The site on this putative nickel-responsive regulator from Alphaproteobacteria poses a double chemical problem. The exposed edge of a β-strand offers backbone groups that need hydrogen-bond partners, while the helices beside it present nonpolar side chains that need covering. A 65-residue minibinder has to meet both demands with one fold.

Target sequence: MQRVTVSLDLRIAPLFDAMLKEQGYQTRSEAVRDLVREAVETHHRNSTTEGECVANLAYVYSHSTRLLAQRLLDIKHQHHDLIVSSTQIILDHTSLFETVILKGPTLAVRALADLIRAERGVRFGSVNVVAVEPNGDHHTEGAHHHASKSHLSPLHG

Starting binder: GKFSMELTIRRDNGEVFVYTFIFDEDELFFELRKVAQIIAPFILEDDDDDDDDDIDVTITISAVN

Here is the predicted structure of the unmutated complex.
């Protein structure tokens, strides 16, 4: 990670810096680099970014924010190769619970889940990821199966 | 008060990824750790030395009103 730039609004800058000092960091960039190093080490210990997975992504958002629903749909369309299905449940007059089943390269699936969870107005986002082994390499006579396109494009986050 | 965090990841091949989060001020450290978890796969993706792992990260936090 070559360059880290942190730009803070005047209202949050003192809180950010106080939080960093409380955690033992001297600079904003040091804090970010250290947290990233910790996340990398944890990722190596628990799982890799290689291989295939199936995931369940769940979240809540407000229906009254039409622009939000459209942005979520645009994101799903842009990453359609990773989406198996999605289900919406109406909770009340404004709230929807949506669950999305994802399948593909683990890096791409995790990045898409994080992208959706990061959308402004998306709340209570959770993801459960299960590593799987691909079955698309097996040649089976009498039935035509196509390999997932995700096997060919693991480079996106 | 509520804040918006924008994470921009720039790879040396020209790819750019942008993430935006809304959070309350008491969630600041939790959100920063979440950002670090999003960054980590971009570093782990490459097997090469430092050259292919080179990314630029920009984090911008603004008040929401």
């Amino acid at each position: 990670m070559q360059r880290v730039t942190v730009s803070l609004d005047l209202r949050i800058a003192p809180l950010f810096d106080a939080m960093l000092k409380e955690q033992g960091y001297q600079t904003r960039s040091e804090a970010v680099r250290d947290l990233v190093r910790e996340a990398v080490e944890t990722h190596h210990r628990n799982s890799t970014t290689e291989g295939e997975c199936v995931a369940n992504l769940a979240y809540v958002y407000s229906h009254s924010t039409r622009l939000l629903a459209q942005r979520l749909l645009d994101i799903k369309h842009q990453h359609h190769d990773l989406i198996v299905s999605s289900t919406q449940i109406i909770l009340d007059h404004t709230s929807l619970f949506e669950t999305v089943i994802l399948k593909g390269p683990t890096l791409a699936v995790r990045a898409l889940a994080d992208l959706i969870r990061a959308e402004r107005g998306v709340r209570f986002g959770s993801v459960n990821v299960v590593a799987v082994e691909p079955n698309g390499d097996h040649h089976t006579e009498g039935a035509h199966h196509h390999a997932s396109k995700s096997h060919l494009s693991p480079l996106h986050g | 008060g509520k804040f918006s965090m924008e994470l921009t990841i720039r790879r040396d091949n020209g790819e750019v990824f942008v993430y935006t989060f809304i959070f309350d001020e008491d969630e600041l450290f939790f959100e920063l750790r979440k950002v670090a978890q999003i960054i980590a796969p971009f570093i782990l993706e490459d097997d090469d030395d430092d050259d292919d792992d080179d990314i630029d990260v920009t984090i911008t936090i603004s008040a929401v009103n």

All structures and binding outcomes here are computed, and none has been tested by experiment.

The starting binder pairs its third strand, including V57, I59 and I61, with the target's N-terminal strand. Its helix runs across the target's helices, from L28 near target F16 to L44 near target H43. Substitutions always refer to the binder, and each variant is built on and compared with the current lead, initially this starting design.

The first variant, R33K/D54E, leaves predicted affinity about the same, so the current lead stays. In the binder's helix, lysine keeps the arginine's contact with target L35 but loses its salt bridge to target E38, which therefore seems dispensable. Loop position 54 only grazes target Q2 with either acid.

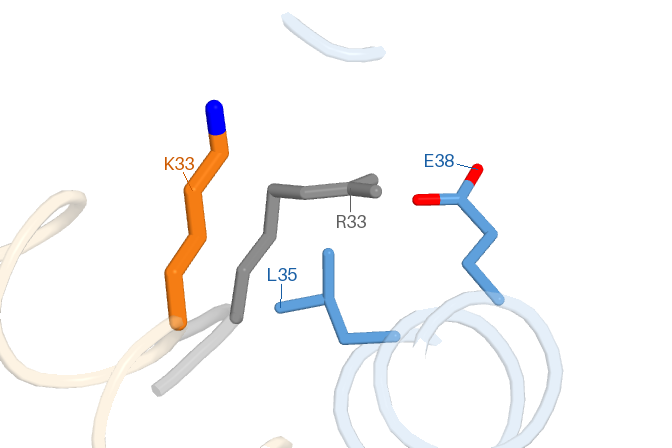
R33K beside target L35 and E38, with the old side chain in gray, the new one in orange and target residues in blue. Here and below, any dashes link polar atoms that lie close in one sampled model; the description keeps to bonds found in a majority of the models.

T20N/F29W/P41K/I55L is predicted to bind better and becomes the current lead. Tryptophan lies against the same target M19, Q23 and L35 as phenylalanine did, offering a broader ring. Removing proline may steady the binder's helix, although neither K41 nor N20 holds a lasting contact. L55 engages the target's N-terminus more loosely than isoleucine did, while binder T58 gains contact with target T5. No single substitution can be credited.

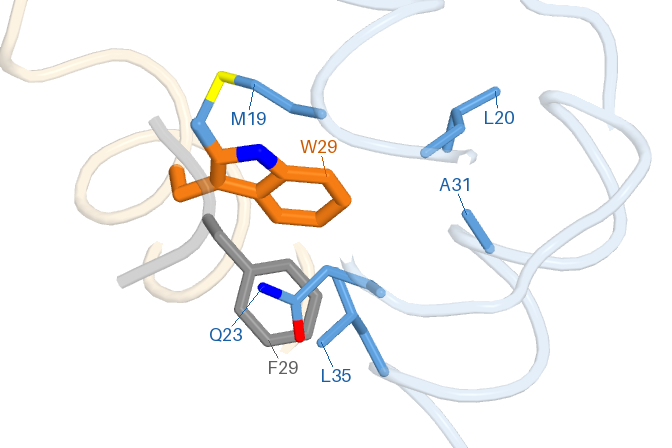
F29W with target M19, L20, Q23, A31 and L35.

With A40Q/L55Q, predicted affinity is far lower. Glutamine 40 still meets target A39 and V40, but it puts a longer, polar side chain against a nonpolar helix face, a likely cost. Q55 only brushes the target's strand, and binder T58 loses target T5. A new backbone hydrogen bond from binder A63 to target D9 does not compensate.

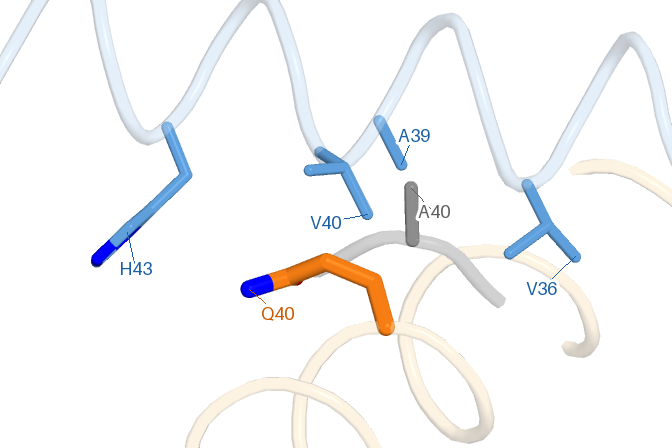
A40Q facing target V36, A39, V40 and H43.

W29I/Q37I/A40F/I59R is also predicted to bind far worse. No reliable pose emerges, so only the old contacts offer clues. The variant removes the ring on target M19 and L35, enlarges the alanine facing target A39, and puts a charge where I59 covered target V32. Any of these could hurt, whereas Q37 had little contact to lose.

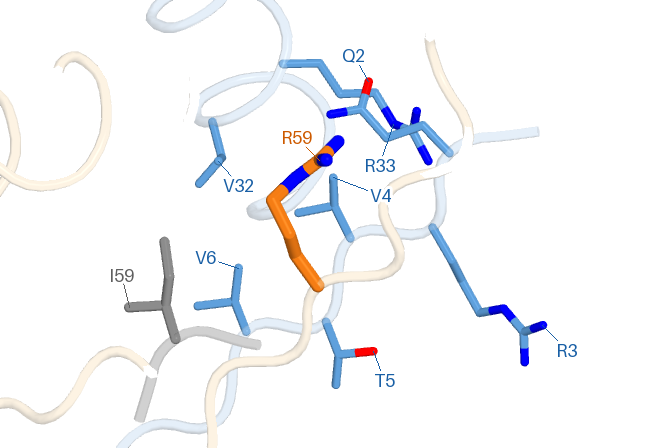
I59R laid onto the earlier pose, near target residues including V4, T5, V6 and V32.

For E25K/L28E/L32F, the prediction is again much weaker binding. L28 covered target I12, F16 and M19, but glutamate retains only M19, and a carboxylate is a poor partner for so greasy a patch. F32 adds target A31 and V32 to the leucine's contacts, while binder F23 loses target I12, so wider contact at one position guarantees little. Position 25 just skims target L15 with either charge.

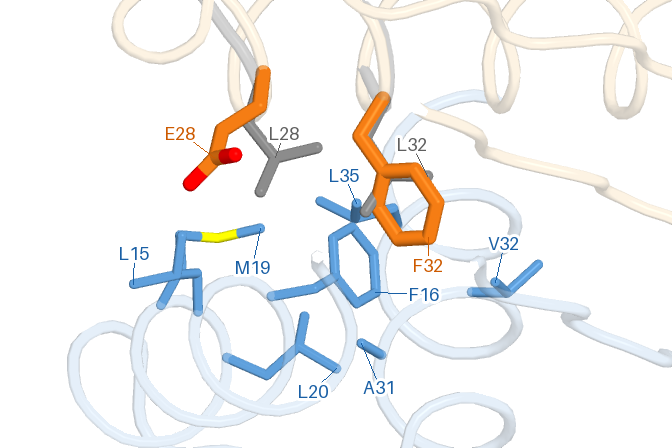
L32F and L28E near target F16, M19, V32 and L35, with the old binder laid onto the new pose.

I22V/L44I/D53G makes no appreciable difference to predicted affinity and is not carried forward. Position 22 has no lasting contact before or after. Isoleucine 44 shifts the packing from target H43 and H44 to V40 and H43, remaining a nonpolar cover. The loop's backbone hydrogen bond to target M1 disappears with G53, at no evident net cost.

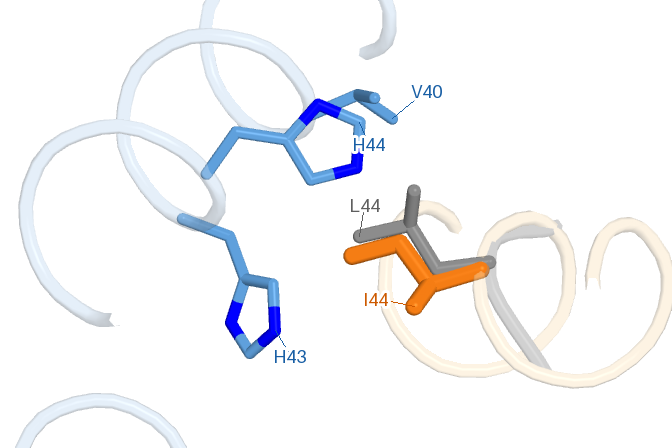
L44I beside target V40, H43 and H44, with the old binder laid onto the new pose.

A40W/D53N/L55K is predicted to bind much worse. The complex has no dependable pose. Since the previous variant tolerated losing D53, and L55 makes only light contact, suspicion falls mainly on tryptophan, which may not fit where alanine sat against target A39 and V40.

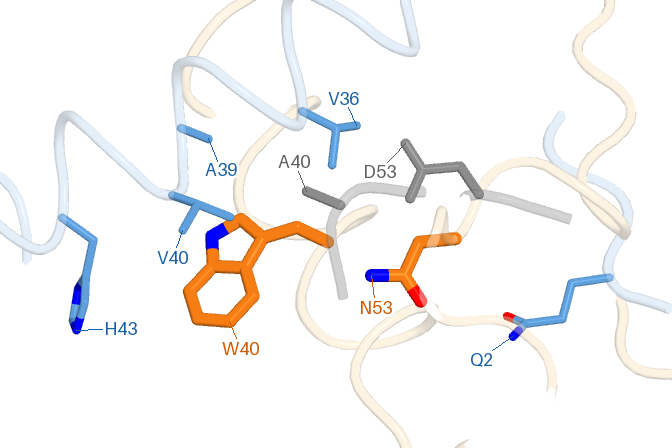
A40W and D53N, with target Q2, V36, A39, V40 and H43.

Predicted affinity also falls sharply with Q37M/A40L. Again the binder cannot be placed with confidence. Q37 scarcely reached target A39, and leucine is chemically suited to the surface that A40 faces, so size is the likely problem. Polar, aromatic and aliphatic replacements for A40 have all accompanied large losses, suggesting that the helices approach too closely here for a bulky side chain.

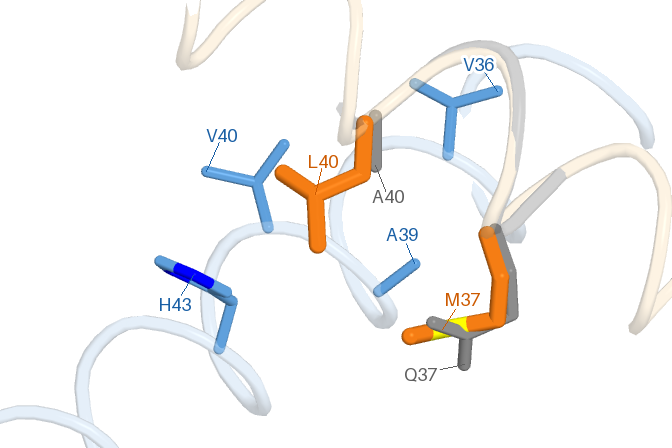
A40L and Q37M laid onto the earlier pose, opposite target V36, A39, V40 and H43.

F3L/F30L/R33F/L44K is predicted to be a far weaker binder. Lysine 44 keeps target H43 but loses H44, and F33 gives up the salt bridge and most of the contact with target L35. Position 30 had little contact anyway. L3 still reaches target I12, yet binder F23 and L28 no longer do, as though the smaller residue unsettles the nonpolar cluster there.

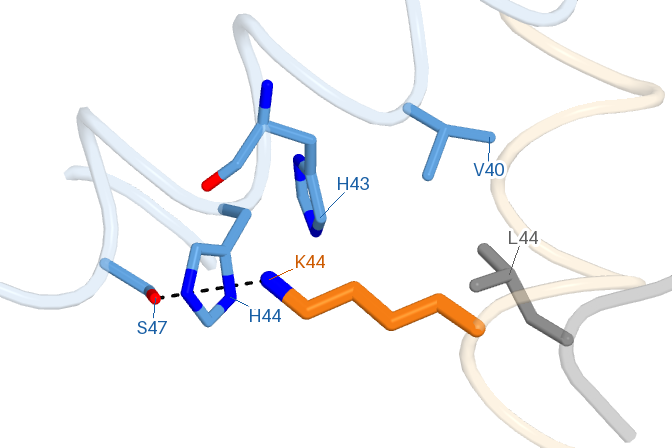
L44K with target V40, H43, H44 and S47.

F30E/I43V/L44I/D46E comes out about level in predicted affinity, leaving the current lead in place. V43 and I44 both rest on target V40, and I44 also meets target H43, so modest aliphatic exchanges appear acceptable at this end of the helix. Neither new glutamate has a steady partner, which may be why their charge is tolerated.

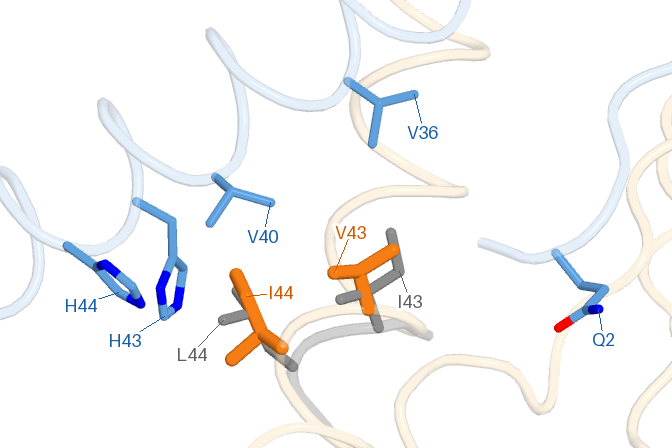
L44I and I43V near target V36, V40, H43 and H44.

F3L/F23L/L28D is predicted to bind far worse. It yields no trustworthy pose. All three original residues touched target I12, and L28 also covered target F16 and M19. Shrinking two rings and introducing a short acid plausibly dismantles this cluster, and may disturb the binder's own core as well.

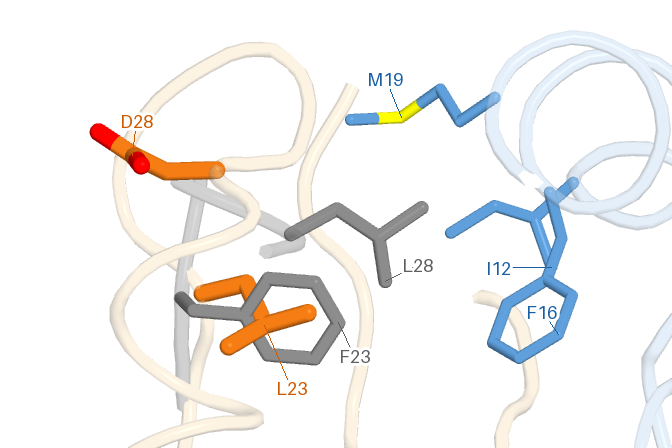
L28D and F23L laid onto the earlier pose, beside target I12, F16 and M19.

With L55I/D56F, predicted affinity is lower. On the binder's pairing strand, phenylalanine lies against target R3 but cannot form the aspartate's salt bridge. Position 55 remains in light contact, and binder T58 loses target T5. The lost charge pair is one possible cause, but the variant also reverses the earlier I55L, and the two effects cannot be separated.

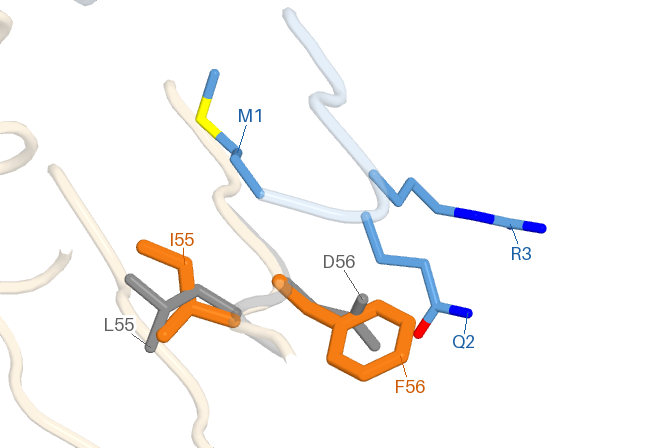
L55I and D56F alongside target M1, Q2 and R3.

L44E/L55E/I59Q/A63D brings a steep drop in predicted affinity. No convincing pose is found. Three aliphatic residues become polar or charged, including those on target H43 and V32, and the already acidic binder gains further negative charge. Glutamine could in principle keep the backbone hydrogen bonds of position 59 to target T5 and S7, but would cover V32 poorly.

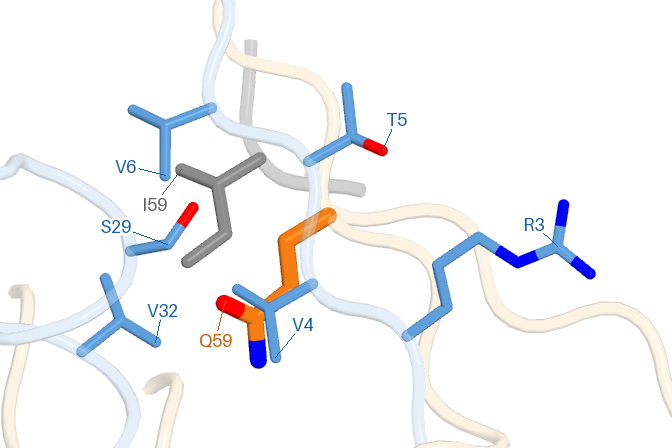
I59Q laid onto the earlier pose, near target residues including T5, V6, S29 and V32.

F3V/A36G/D53V is likewise predicted to bind much worse. The binder again lacks a reliable placement. Valine removes the ring that met target I12, while glycine removes the methyl group on target L35 and V36 and tends to destabilize a helix. Both seem likelier causes than the loop substitution near target M1.

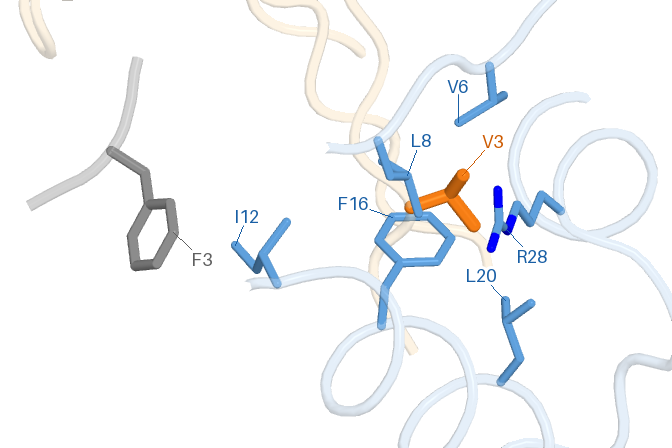
F3V laid onto the earlier pose, with target residues including L8, I12 and F16.

L44I/D47E is predicted to bind better, and it takes over as the current lead. I44 settles on target V40 and H43, and the longer E47 hydrogen-bonds to target H44, where aspartate had no steady partner. L44I appeared in two neutral variants, which points toward E47 or the pairing of the two. Binder D56 loses its salt bridge to target R3, so that pair is apparently not essential.

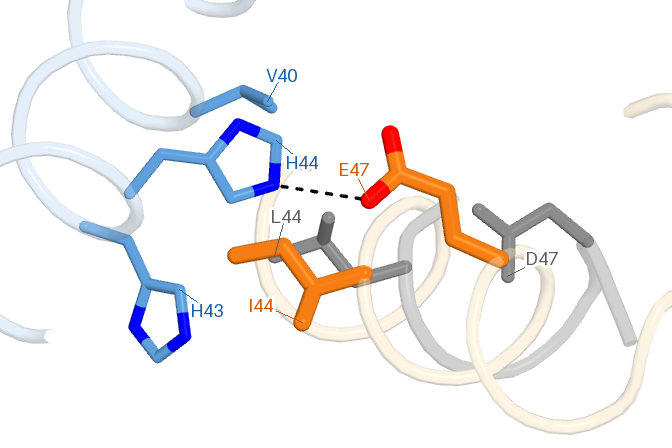
L44I and D47E with target V40, H43 and H44.

For I59Y/A63R, predicted affinity is far lower. Tyrosine reaches target V6 and L8 as well as V32, but the pose shifts and the backbone hydrogen bonds to target T5 and S7 are lost, as is the one from binder L55 to target Q2. R63 merely grazes target R11. The large ring probably pries the paired strands apart.

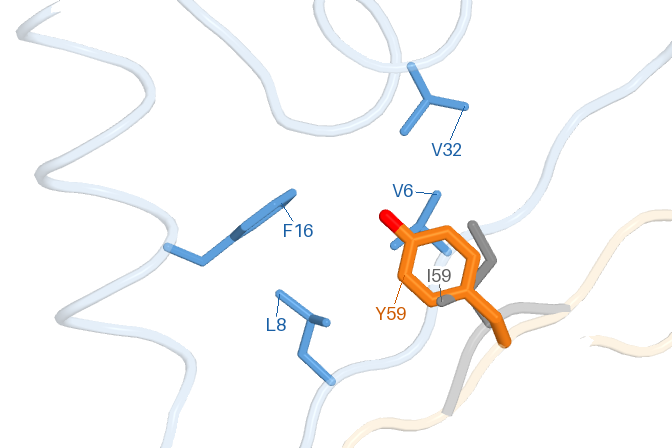
I59Y among target V6, L8, F16 and V32, with the old binder laid onto the new pose.

L32Y/D56S/I59V is also predicted to bind far worse. Tyrosine hydrogen-bonds to the backbone of target R28 but leaves target L35. Valine preserves the strand pairing yet no longer packs against target V32, and S56 loses the hydrogen bond to the backbone of target R3. Binder A40 also slips off target V40. Together with the previous variant, this suggests that isoleucine is about the size position 59 needs.

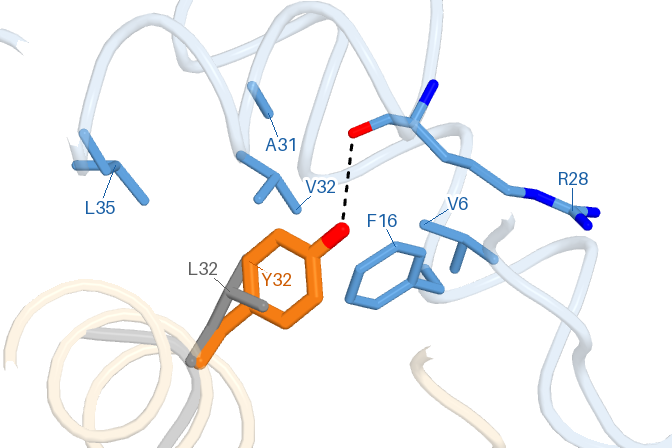
L32Y near target F16, R28, V32 and L35, with the old binder laid onto the new pose.

F23R/A36V/K41I/I44K lowers predicted affinity. Arginine 23 leaves target I12 for a salt bridge with target E119, at the price of lying near the like-charged target R71. V36 keeps the alanine's partners, I41 reaches target D114, and K44 loses target V40. The pose shifts and picks up contacts elsewhere, but binder F3 and L28 also leave target I12, apparently a poor exchange.

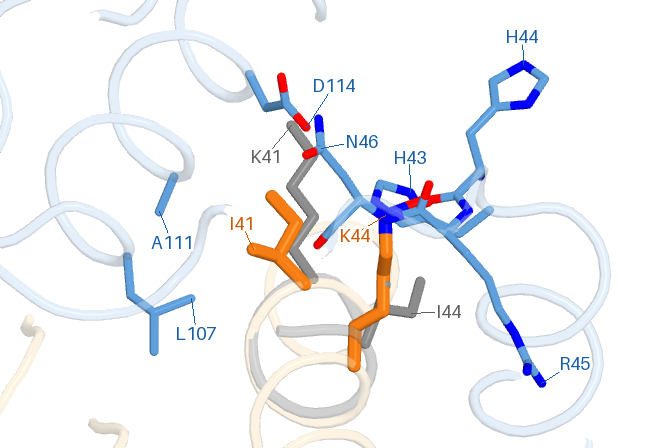
I44K and K41I with target residues including H43, H44, L107 and D114, the old binder laid onto the new pose.

L28F/Q37E/S62K is predicted to bind better and becomes the current lead. F28 gives up target I12 but keeps F16 and M19 and reaches L20, a nonpolar patch well suited to a ring. E37 forms a salt bridge with target R117, where glutamine had only slight contact with target A39, while K62 hardly touches the target. Binder F3 and F23 now meet target F16, although binder L32 loses it. Both the repacking and the charge pair may contribute.

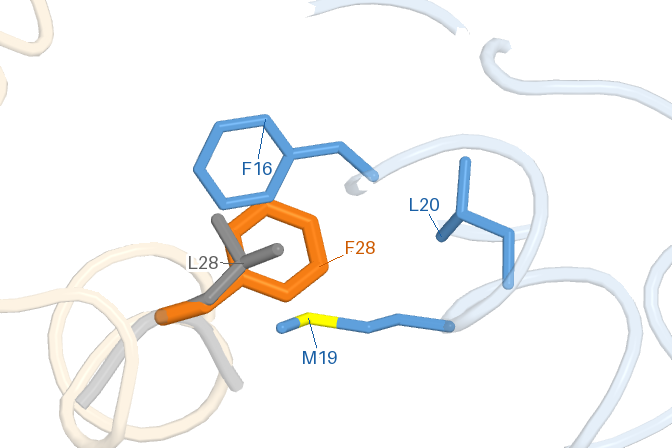
L28F against target F16, M19 and L20, with the old binder laid onto the new pose.

This variant is the best design overall, carrying T20N/L28F/F29W/Q37E/P41K/L44I/D47E/I55L/S62K. It is predicted to bind far better than the starting binder, with a confidently modelled interface.

Final binder: GKFSMELTIRRDNGEVFVYNFIFDEDEFWFELRKVAEIIAKFIIEDEDDDDDDDLDVTITIKAVN

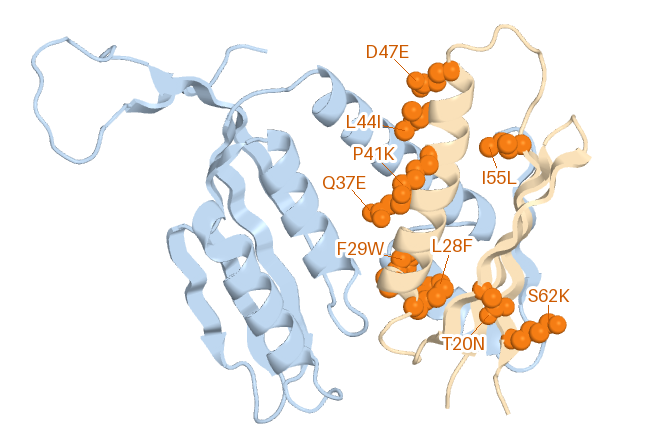
The final complex, with the target in pale blue, the binder in pale orange and side chains that differ from the start as orange spheres.

For this target, the predictions favor a binder that pairs its backbone with the N-terminal strand through positions 55, 57, 59 and 61, with isoleucine at 59 covering target V32. They favor aromatic rings at binder positions 3, 23, 28 and 29 over the patch formed by target I12, F16, M19, L20 and L35, and leucine at 32. Along the helix, they favor alanine at 36 and especially 40, followed by aliphatic residues at 43 and 44. Polar partners suit the margins, where binder E37 meets target R117 and binder E47 meets target H44.

The changes to avoid, bearing in mind that they were all tried in combination, are bulk at binder position 40, rings at 32 or 59, a smaller residue at 3, and charge at 23, 28, 44 or 59. New contacts are not expected to help if they cost the strand pairing or uncover the nonpolar patch.